# Substitutions in a nanobody modelled against a bacterial DUF427 domain-containing protein

Target, a DUF427 domain-containing protein: MAHPEIKEPSAGHPITIEPTKGRVQVRVNGELVADTTAALGLREATLPAVQYIPIADVIQDRLTRTDTSTYCPFKGNASYYSVTTSAGDTVDDVIWTYEQPYPAVEKIAGHVAFYPDKADISVSDQ

Starting nanobody, numbered sequentially along the chain: QLQLVESGGGLVQPGGSLRLSCEASGFTVSDNSAGWYRQAPGKQRELVAFIYLSGSIEYADSVKGRFTISRDNAKNTVYLQMNSLRPEDTAIYYCAAIVLRNGHSSQYWGKGTPVTVSS

Computed backbone of the complex, before any changes:
Amino acid sequence: MAHPEIKEPSAGHPITIEPTKGRVQVRVNGELVADTTAALGLREATLPAVQYIPIADVIQDRLTRTDTSTYCPFKGNASYYSVTTSAGDTVDDVIWTYEQPYPAVEKIAGHVAFYPDKADISVSDQ
Amino acid sequence: QLQLVESGGGLVQPGGSLRLSCEASGFTVSDNSAGWYRQAPGKQRELVAFIYLSGSIEYADSVKGRFTISRDNAKNTVYLQMNSLRPEDTAIYYCAAIVLRNGHSSQYWGKGTPVTVSS
Repeated sequence: MAHPEIKEPSAGHPITIEPTKGRVQVRVNGELVADTTAALGLREATLPAVQYIPIADVIQDRLTRTDTSTYCPFKGNASYYSVTTSAGDTVDDVIWTYEQPYPAVEKIAGHVAFYPDKADISVSDQ
Repeated sequence: QLQLVESGGGLVQPGGSLRLSCEASGFTVSDNSAGWYRQAPGKQRELVAFIYLSGSIEYADSVKGRFTISRDNAKNTVYLQMNSLRPEDTAIYYCAAIVLRNGHSSQYWGKGTPVTVSS
């Protein structure tokens, strides 16, 4: 039995979440799989902003939840999805999500993020 | 692949000293956070010492003044200098890191190195 360590964001590991201005579109192997104007930009420590996309704005019949799990002491347990394109190509573990995020980042509940080395993520003005 | 390999544990008498080492591979210690945890038999794993990205250091109250965490960026290694050891410090000591990679952070653990403080 493990009791996970929980840490609060601070100057030592800052996290901010702000609505993304504009339209966020995600393509996997050229196929549009997500399109939203309601993305959240999460900035964590030295990382560039990450687009968290409402799961309702992702094509659901392309997603397969996998057995992959990782843990962040600031955000909680991450679950993963693979995406299968209409052409039948599968990109493994391209999506992560915090299904029960810790309170400091509760805004990202119901949202998913895509790995930028496995998906094409664009942010455009409307 | 990310790895953390601890070394330096062993048997030591009360009042003695040990230095633990945690060599990291697959990521750069200076660009991430890392620390030491311990787990005694029948107890939950607890924080011992941790270095945040900012360079801020956190110690458990039970080890303040006796233990010192440091890192050597050239060797990609995190150290725990343990002085004035007590029987209560007996535990398996684990290195852990919070690694910023591919858009988010994840926690990774070493396999642990045992420390026994006994006469």

All structures and outcomes here were computed, and none was confirmed by experiment.

## Round 1: Asn102Phe and Gln107His

Asn102Phe and Gln107His, both in CDR3, were predicted to impair binding severely. Asn102 had rested against target Tyr115, while Gln107 had touched target Pro73 and hydrogen-bonded to Glu5 and the Tyr71 backbone. The variant could not be placed reliably, leaving the cause unclear, and the starting design remained the current lead.

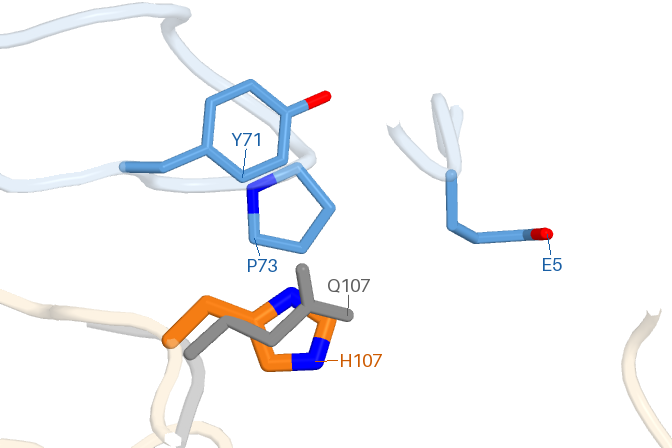
Gln107His beside target Glu5, Tyr71 and Pro73, with the old side chain gray, the new orange and the target blue. Here and below, any dashes link polar atoms that lie close in one sampled model; the discussion ignores those that don't recur across predictions.

## Round 2: Gly103Leu and His104Phe

Gly103Leu and His104Phe made the nanobody a far poorer predicted binder. Gly103 had grazed target Leu47, Val50 and Trp96, and His104 had hydrogen-bonded to target Tyr98 and Tyr115. Crowding by leucine or loss of histidine's polar ring could have been responsible, but no dependable complex emerged to distinguish them.

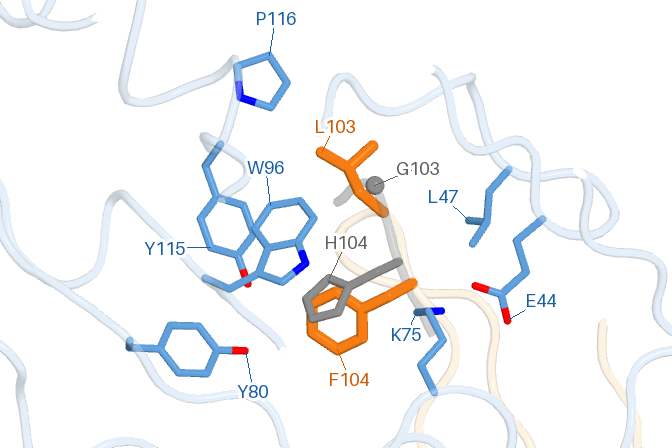
Gly103Leu and His104Phe near target Leu47, Trp96 and Tyr115.

## Round 3: Ser54Asp

CDR2 was changed by Ser54Asp, and a large gain in predicted binding followed. Serine had only brushed target Ala11 and Gly12, whereas aspartate settled against Gly12. The binder's neighbouring Leu53 gained a backbone hydrogen bond to Gly12 and contact with target His13. No salt bridge appeared, suggesting that the benefit came from a better-seated loop. This variant became the current lead.

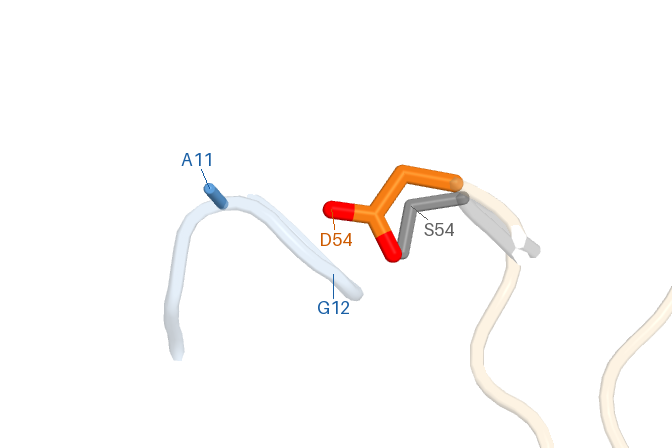
Ser54Asp beside target Ala11 and Gly12.

## Round 4: Phe50Tyr and Ser106Arg

Phe50Tyr and Ser106Arg were expected to weaken binding and were dropped. Either ring at CDR2 position 50 lay against target Lys7, while arginine in CDR3 made firmer contact with target Thr70 than serine had. These contacts did not explain the decline.

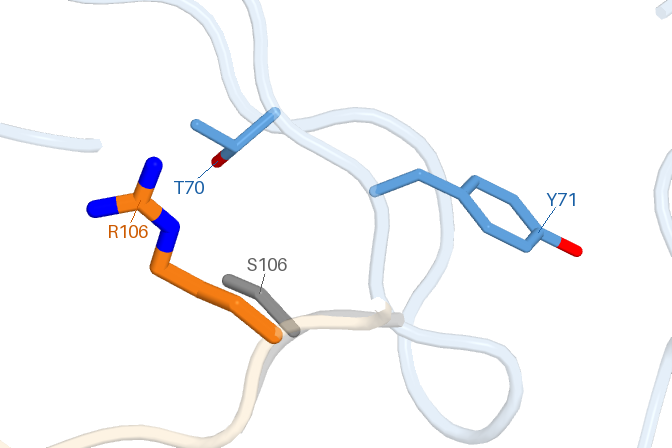
Ser106Arg beside target Thr70 and Tyr71.

## Round 5: Ile98Gln and Gly103Leu

Ile98Gln and Gly103Leu made modelled binding much worse. In CDR3, glutamine kept isoleucine's contacts with target Lys7 and Pro73 but lost Phe74. Leucine reached target Pro48, Trp96 and Pro116, while the binder's His104 stopped packing against Tyr115. Both polarity beside a hydrophobic patch and bulk in place of glycine were plausible causes.

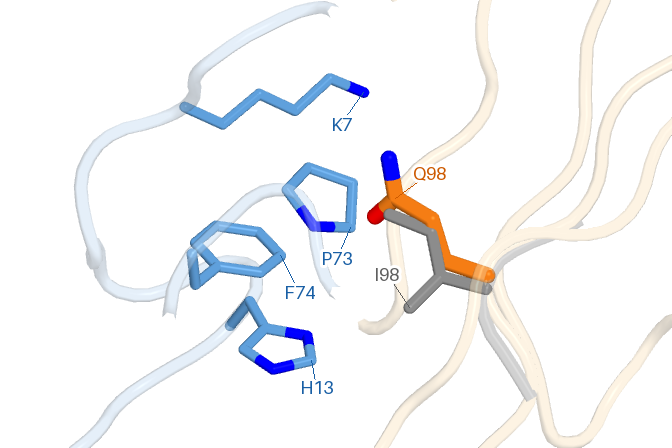
Ile98Gln near target Lys7, Pro73 and Phe74.

## Round 6: Leu53Phe

Leu53Phe was introduced alone, and predicted binding fell. The ring touched target Gly12, Pro14, Ala45 and Thr46, but the backbone bond to Gly12 disappeared, as did the His13 contact and the binder's Asp54 packing. The broader contact apparently did not repay those losses.

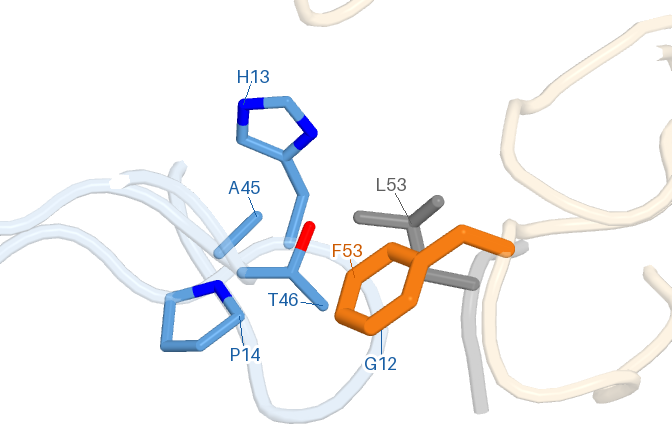
Leu53Phe among target Gly12, His13, Pro14, Ala45 and Thr46.

## Round 7: Glu58Ala and Ser105Gln

Glu58Ala and Ser105Gln were computed to impair binding greatly. Glu58 in CDR2 had skimmed target Lys7, and Ser105 in CDR3 had hydrogen-bonded to target Glu44. Alanine removed a complementary charge and glutamine may have been too long, but without a trustworthy placement both explanations remained conjecture.

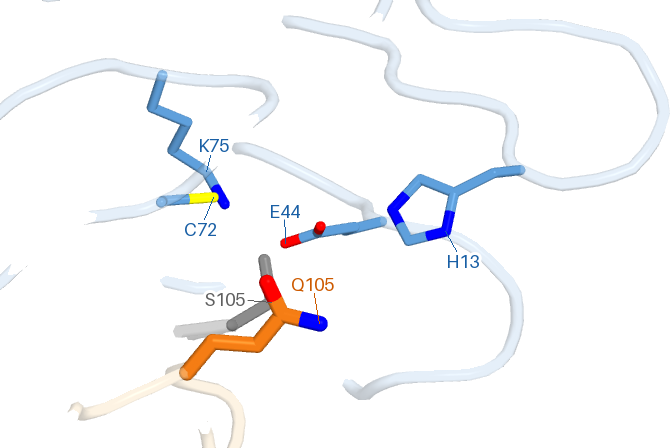
Ser105Gln near target Glu44 and Lys75.

## Round 8: Arg101Ser

Arg101Ser left predicted binding about the same and was not retained. Both residues only grazed target Leu47, suggesting that this CDR3 side chain contributed little.

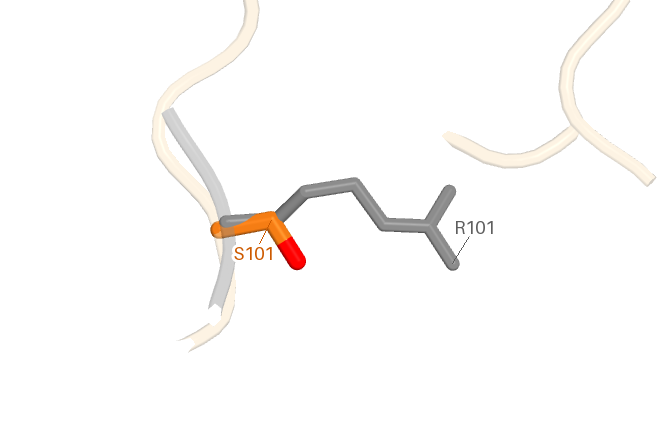
Arg101Ser, with no target residue near enough to draw.

## Round 9: Leu53Met and Glu58Gln

The binder received Leu53Met and Glu58Gln, and weaker modelled binding resulted. Methionine traded the bond to target Gly12 and contact with His13 for Ala45 and Thr46, while position 58 still only skimmed target Lys7. The shift resembled phenylalanine's, although the lost charge could also have mattered.

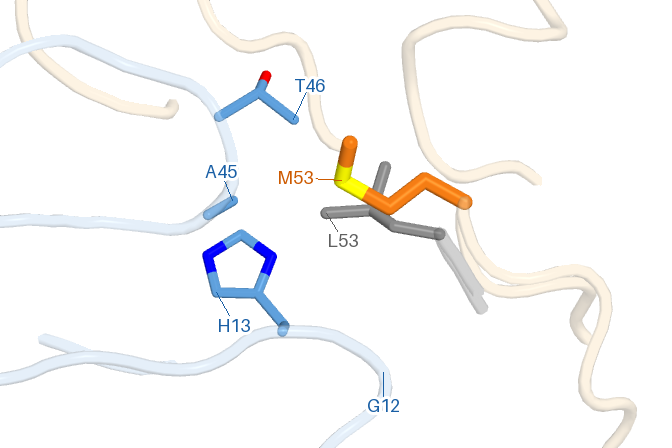
Leu53Met among target Gly12, His13, Ala45 and Thr46.

## Round 10: Asn102Phe and Ser105Thr

Asn102Phe and Ser105Thr were predicted to reduce binding. Phenylalanine kept contact with target Tyr115 and added Asp117, while threonine kept the hydrogen bond to target Glu44 and added one to Lys75. However, the binder's Leu53 and Leu100 lost their respective contacts with target His13 and Ala45, perhaps outweighing the local gains.

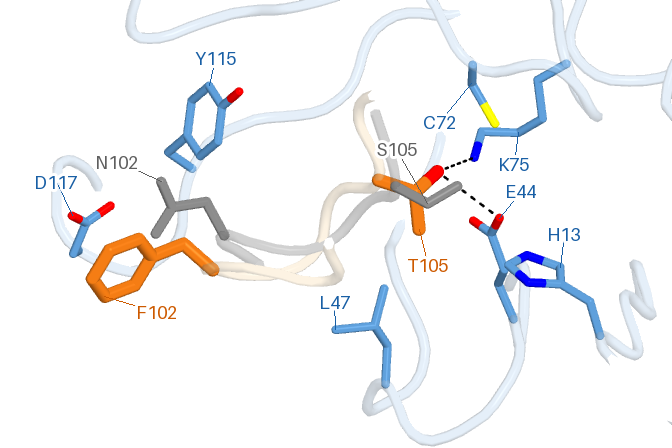
Asn102Phe and Ser105Thr near target Glu44, Lys75, Tyr115 and Asp117.

## Round 11: Asn102Gly and Ser106Pro

Asn102Gly and Ser106Pro made computed binding far weaker. Glycine retained only a glancing contact with target Tyr115, while proline pressed against target Thr70. Because glycine loosens a backbone and proline restricts it, the pair may have disturbed the shape of CDR3.

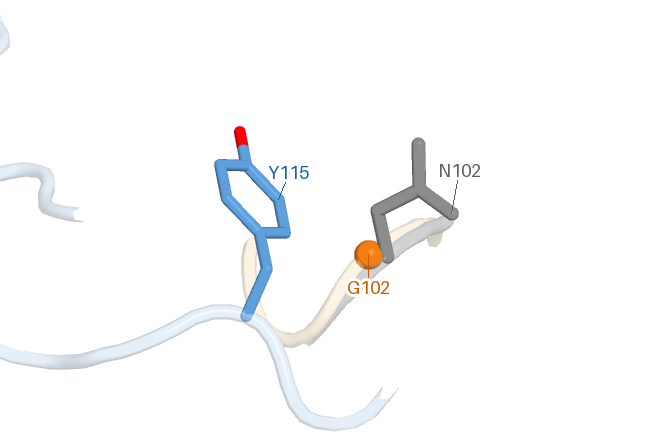
Asn102Gly beside target Tyr115.

## Round 12: Ser33Leu and Leu53Ile

Ser33Leu and Leu53Ile were introduced together, and predicted binding improved. Ser33 in CDR1 had lacked a steady partner, whereas leucine reached the rings of target His13 and Phe74. Isoleucine moved to target Thr46, giving up the Gly12 bond. The binder's Tyr52 and Leu100 also closed on His13, and its Asn102 hydrogen-bonded to target Asp117, although Asp54 left Gly12 and Tyr52 and Ile98 left target Lys7.

Fuller packing around His13 may have supplied the compensation that earlier position 53 variants lacked, but neither substitution was tested alone. Both joined Ser54Asp in the current lead.

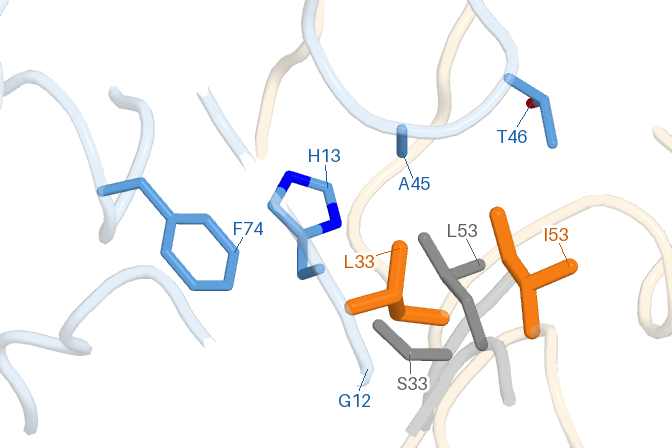
Ser33Leu and Leu53Ile near target Gly12, His13, Thr46 and Phe74.

## Round 13: Phe50Ser and Gly103Ile

Phe50Ser and Gly103Ile were expected to weaken binding sharply. Serine replaced aromatic packing against target Lys7 with a hydrogen bond. Isoleucine met target Val50, Trp96, Tyr115 and Pro116, while the binder's Leu33 and Leu100 lost target His13. Bulk at position 103 may have displaced the loop, though the missing ring offered another explanation.

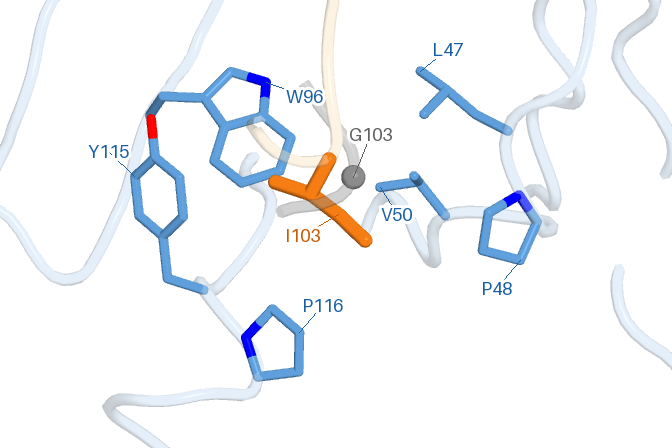
Gly103Ile near target Val50, Trp96, Tyr115 and Pro116.

## Round 14: Gln107Trp

Gln107Trp made the nanobody a poorer predicted binder. Tryptophan preserved the backbone bond to target Tyr71 and the packing against Tyr71 and Pro73, and also reached target Lys7. No lost contact accounted for the result.

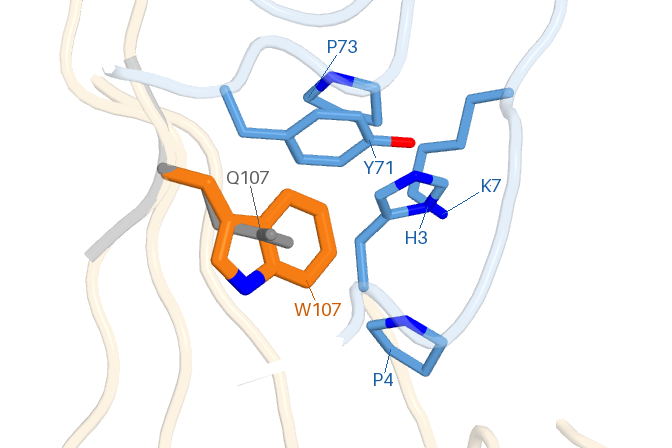
Gln107Trp near target Lys7, Tyr71 and Pro73.

## Round 15: His104Gln and Gln107Leu

CDR3 was changed by His104Gln and Gln107Leu, with essentially no net effect on predicted binding. Gln104 still lay against target Trp96 and Tyr115 and hydrogen-bonded to Tyr98, exchanging bonds to Trp96 and Tyr115 for one to Tyr80. Leu107 preserved the contacts with target Tyr71 and Pro73, including the backbone bond, which needs no polar side chain. The pair was not carried forward.

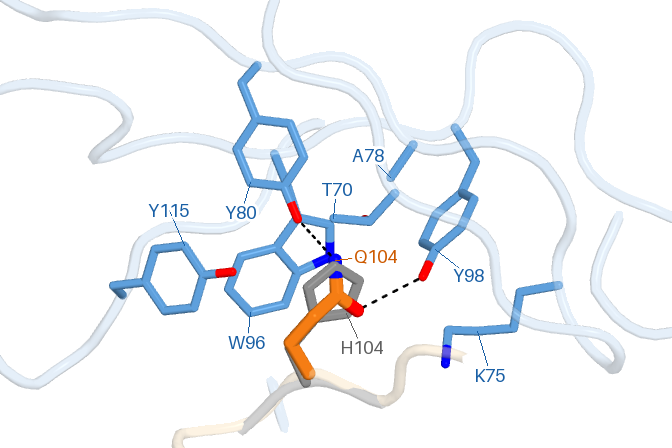
His104Gln among target Tyr80, Trp96, Tyr98 and Tyr115.

## The design with Ser33Leu, Leu53Ile and Ser54Asp

The best design came from round 12, with a confidently modelled interface and far better predicted binding than the start.

Final sequence: QLQLVESGGGLVQPGGSLRLSCEASGFTVSDNLAGWYRQAPGKQRELVAFIYIDGSIEYADSVKGRFTISRDNAKNTVYLQMNSLRPEDTAIYYCAAIVLRNGHSSQYWGKGTPVTVSS

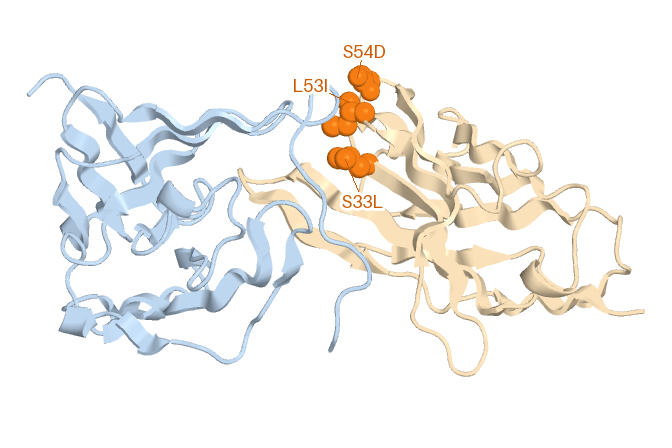
The final complex, with the target pale blue, the binder pale orange and the substituted side chains as orange spheres.

The predictions favored hydrophobic binder residues at 33, 98 and 100 covering target His13, Leu47, Pro73 and Phe74. They also favored Asp54, the only substitution that helped on its own, although its direct contact did not persist. The binder's aromatic Tyr37, Phe50 and Tyr52 lined target Glu5, Lys7 and Gly12, and its Glu58 formed a salt bridge with Lys7. In CDR3, the preferred design kept polar Asn102 by target Tyr115 and Asp117, a hydrogen-bonding side chain at 104 among the target's aromatic rings, small Ser105 by target Glu44 and Lys75, and a backbone bond from 107 to target Tyr71.

The predictions disfavored phenylalanine at 53 and tryptophan at 107. Less certainly, since these substitutions came in pairs, they argued against enlarging Gly103 or Ser105, replacing Phe50 or Asn102, and making Ile98 polar.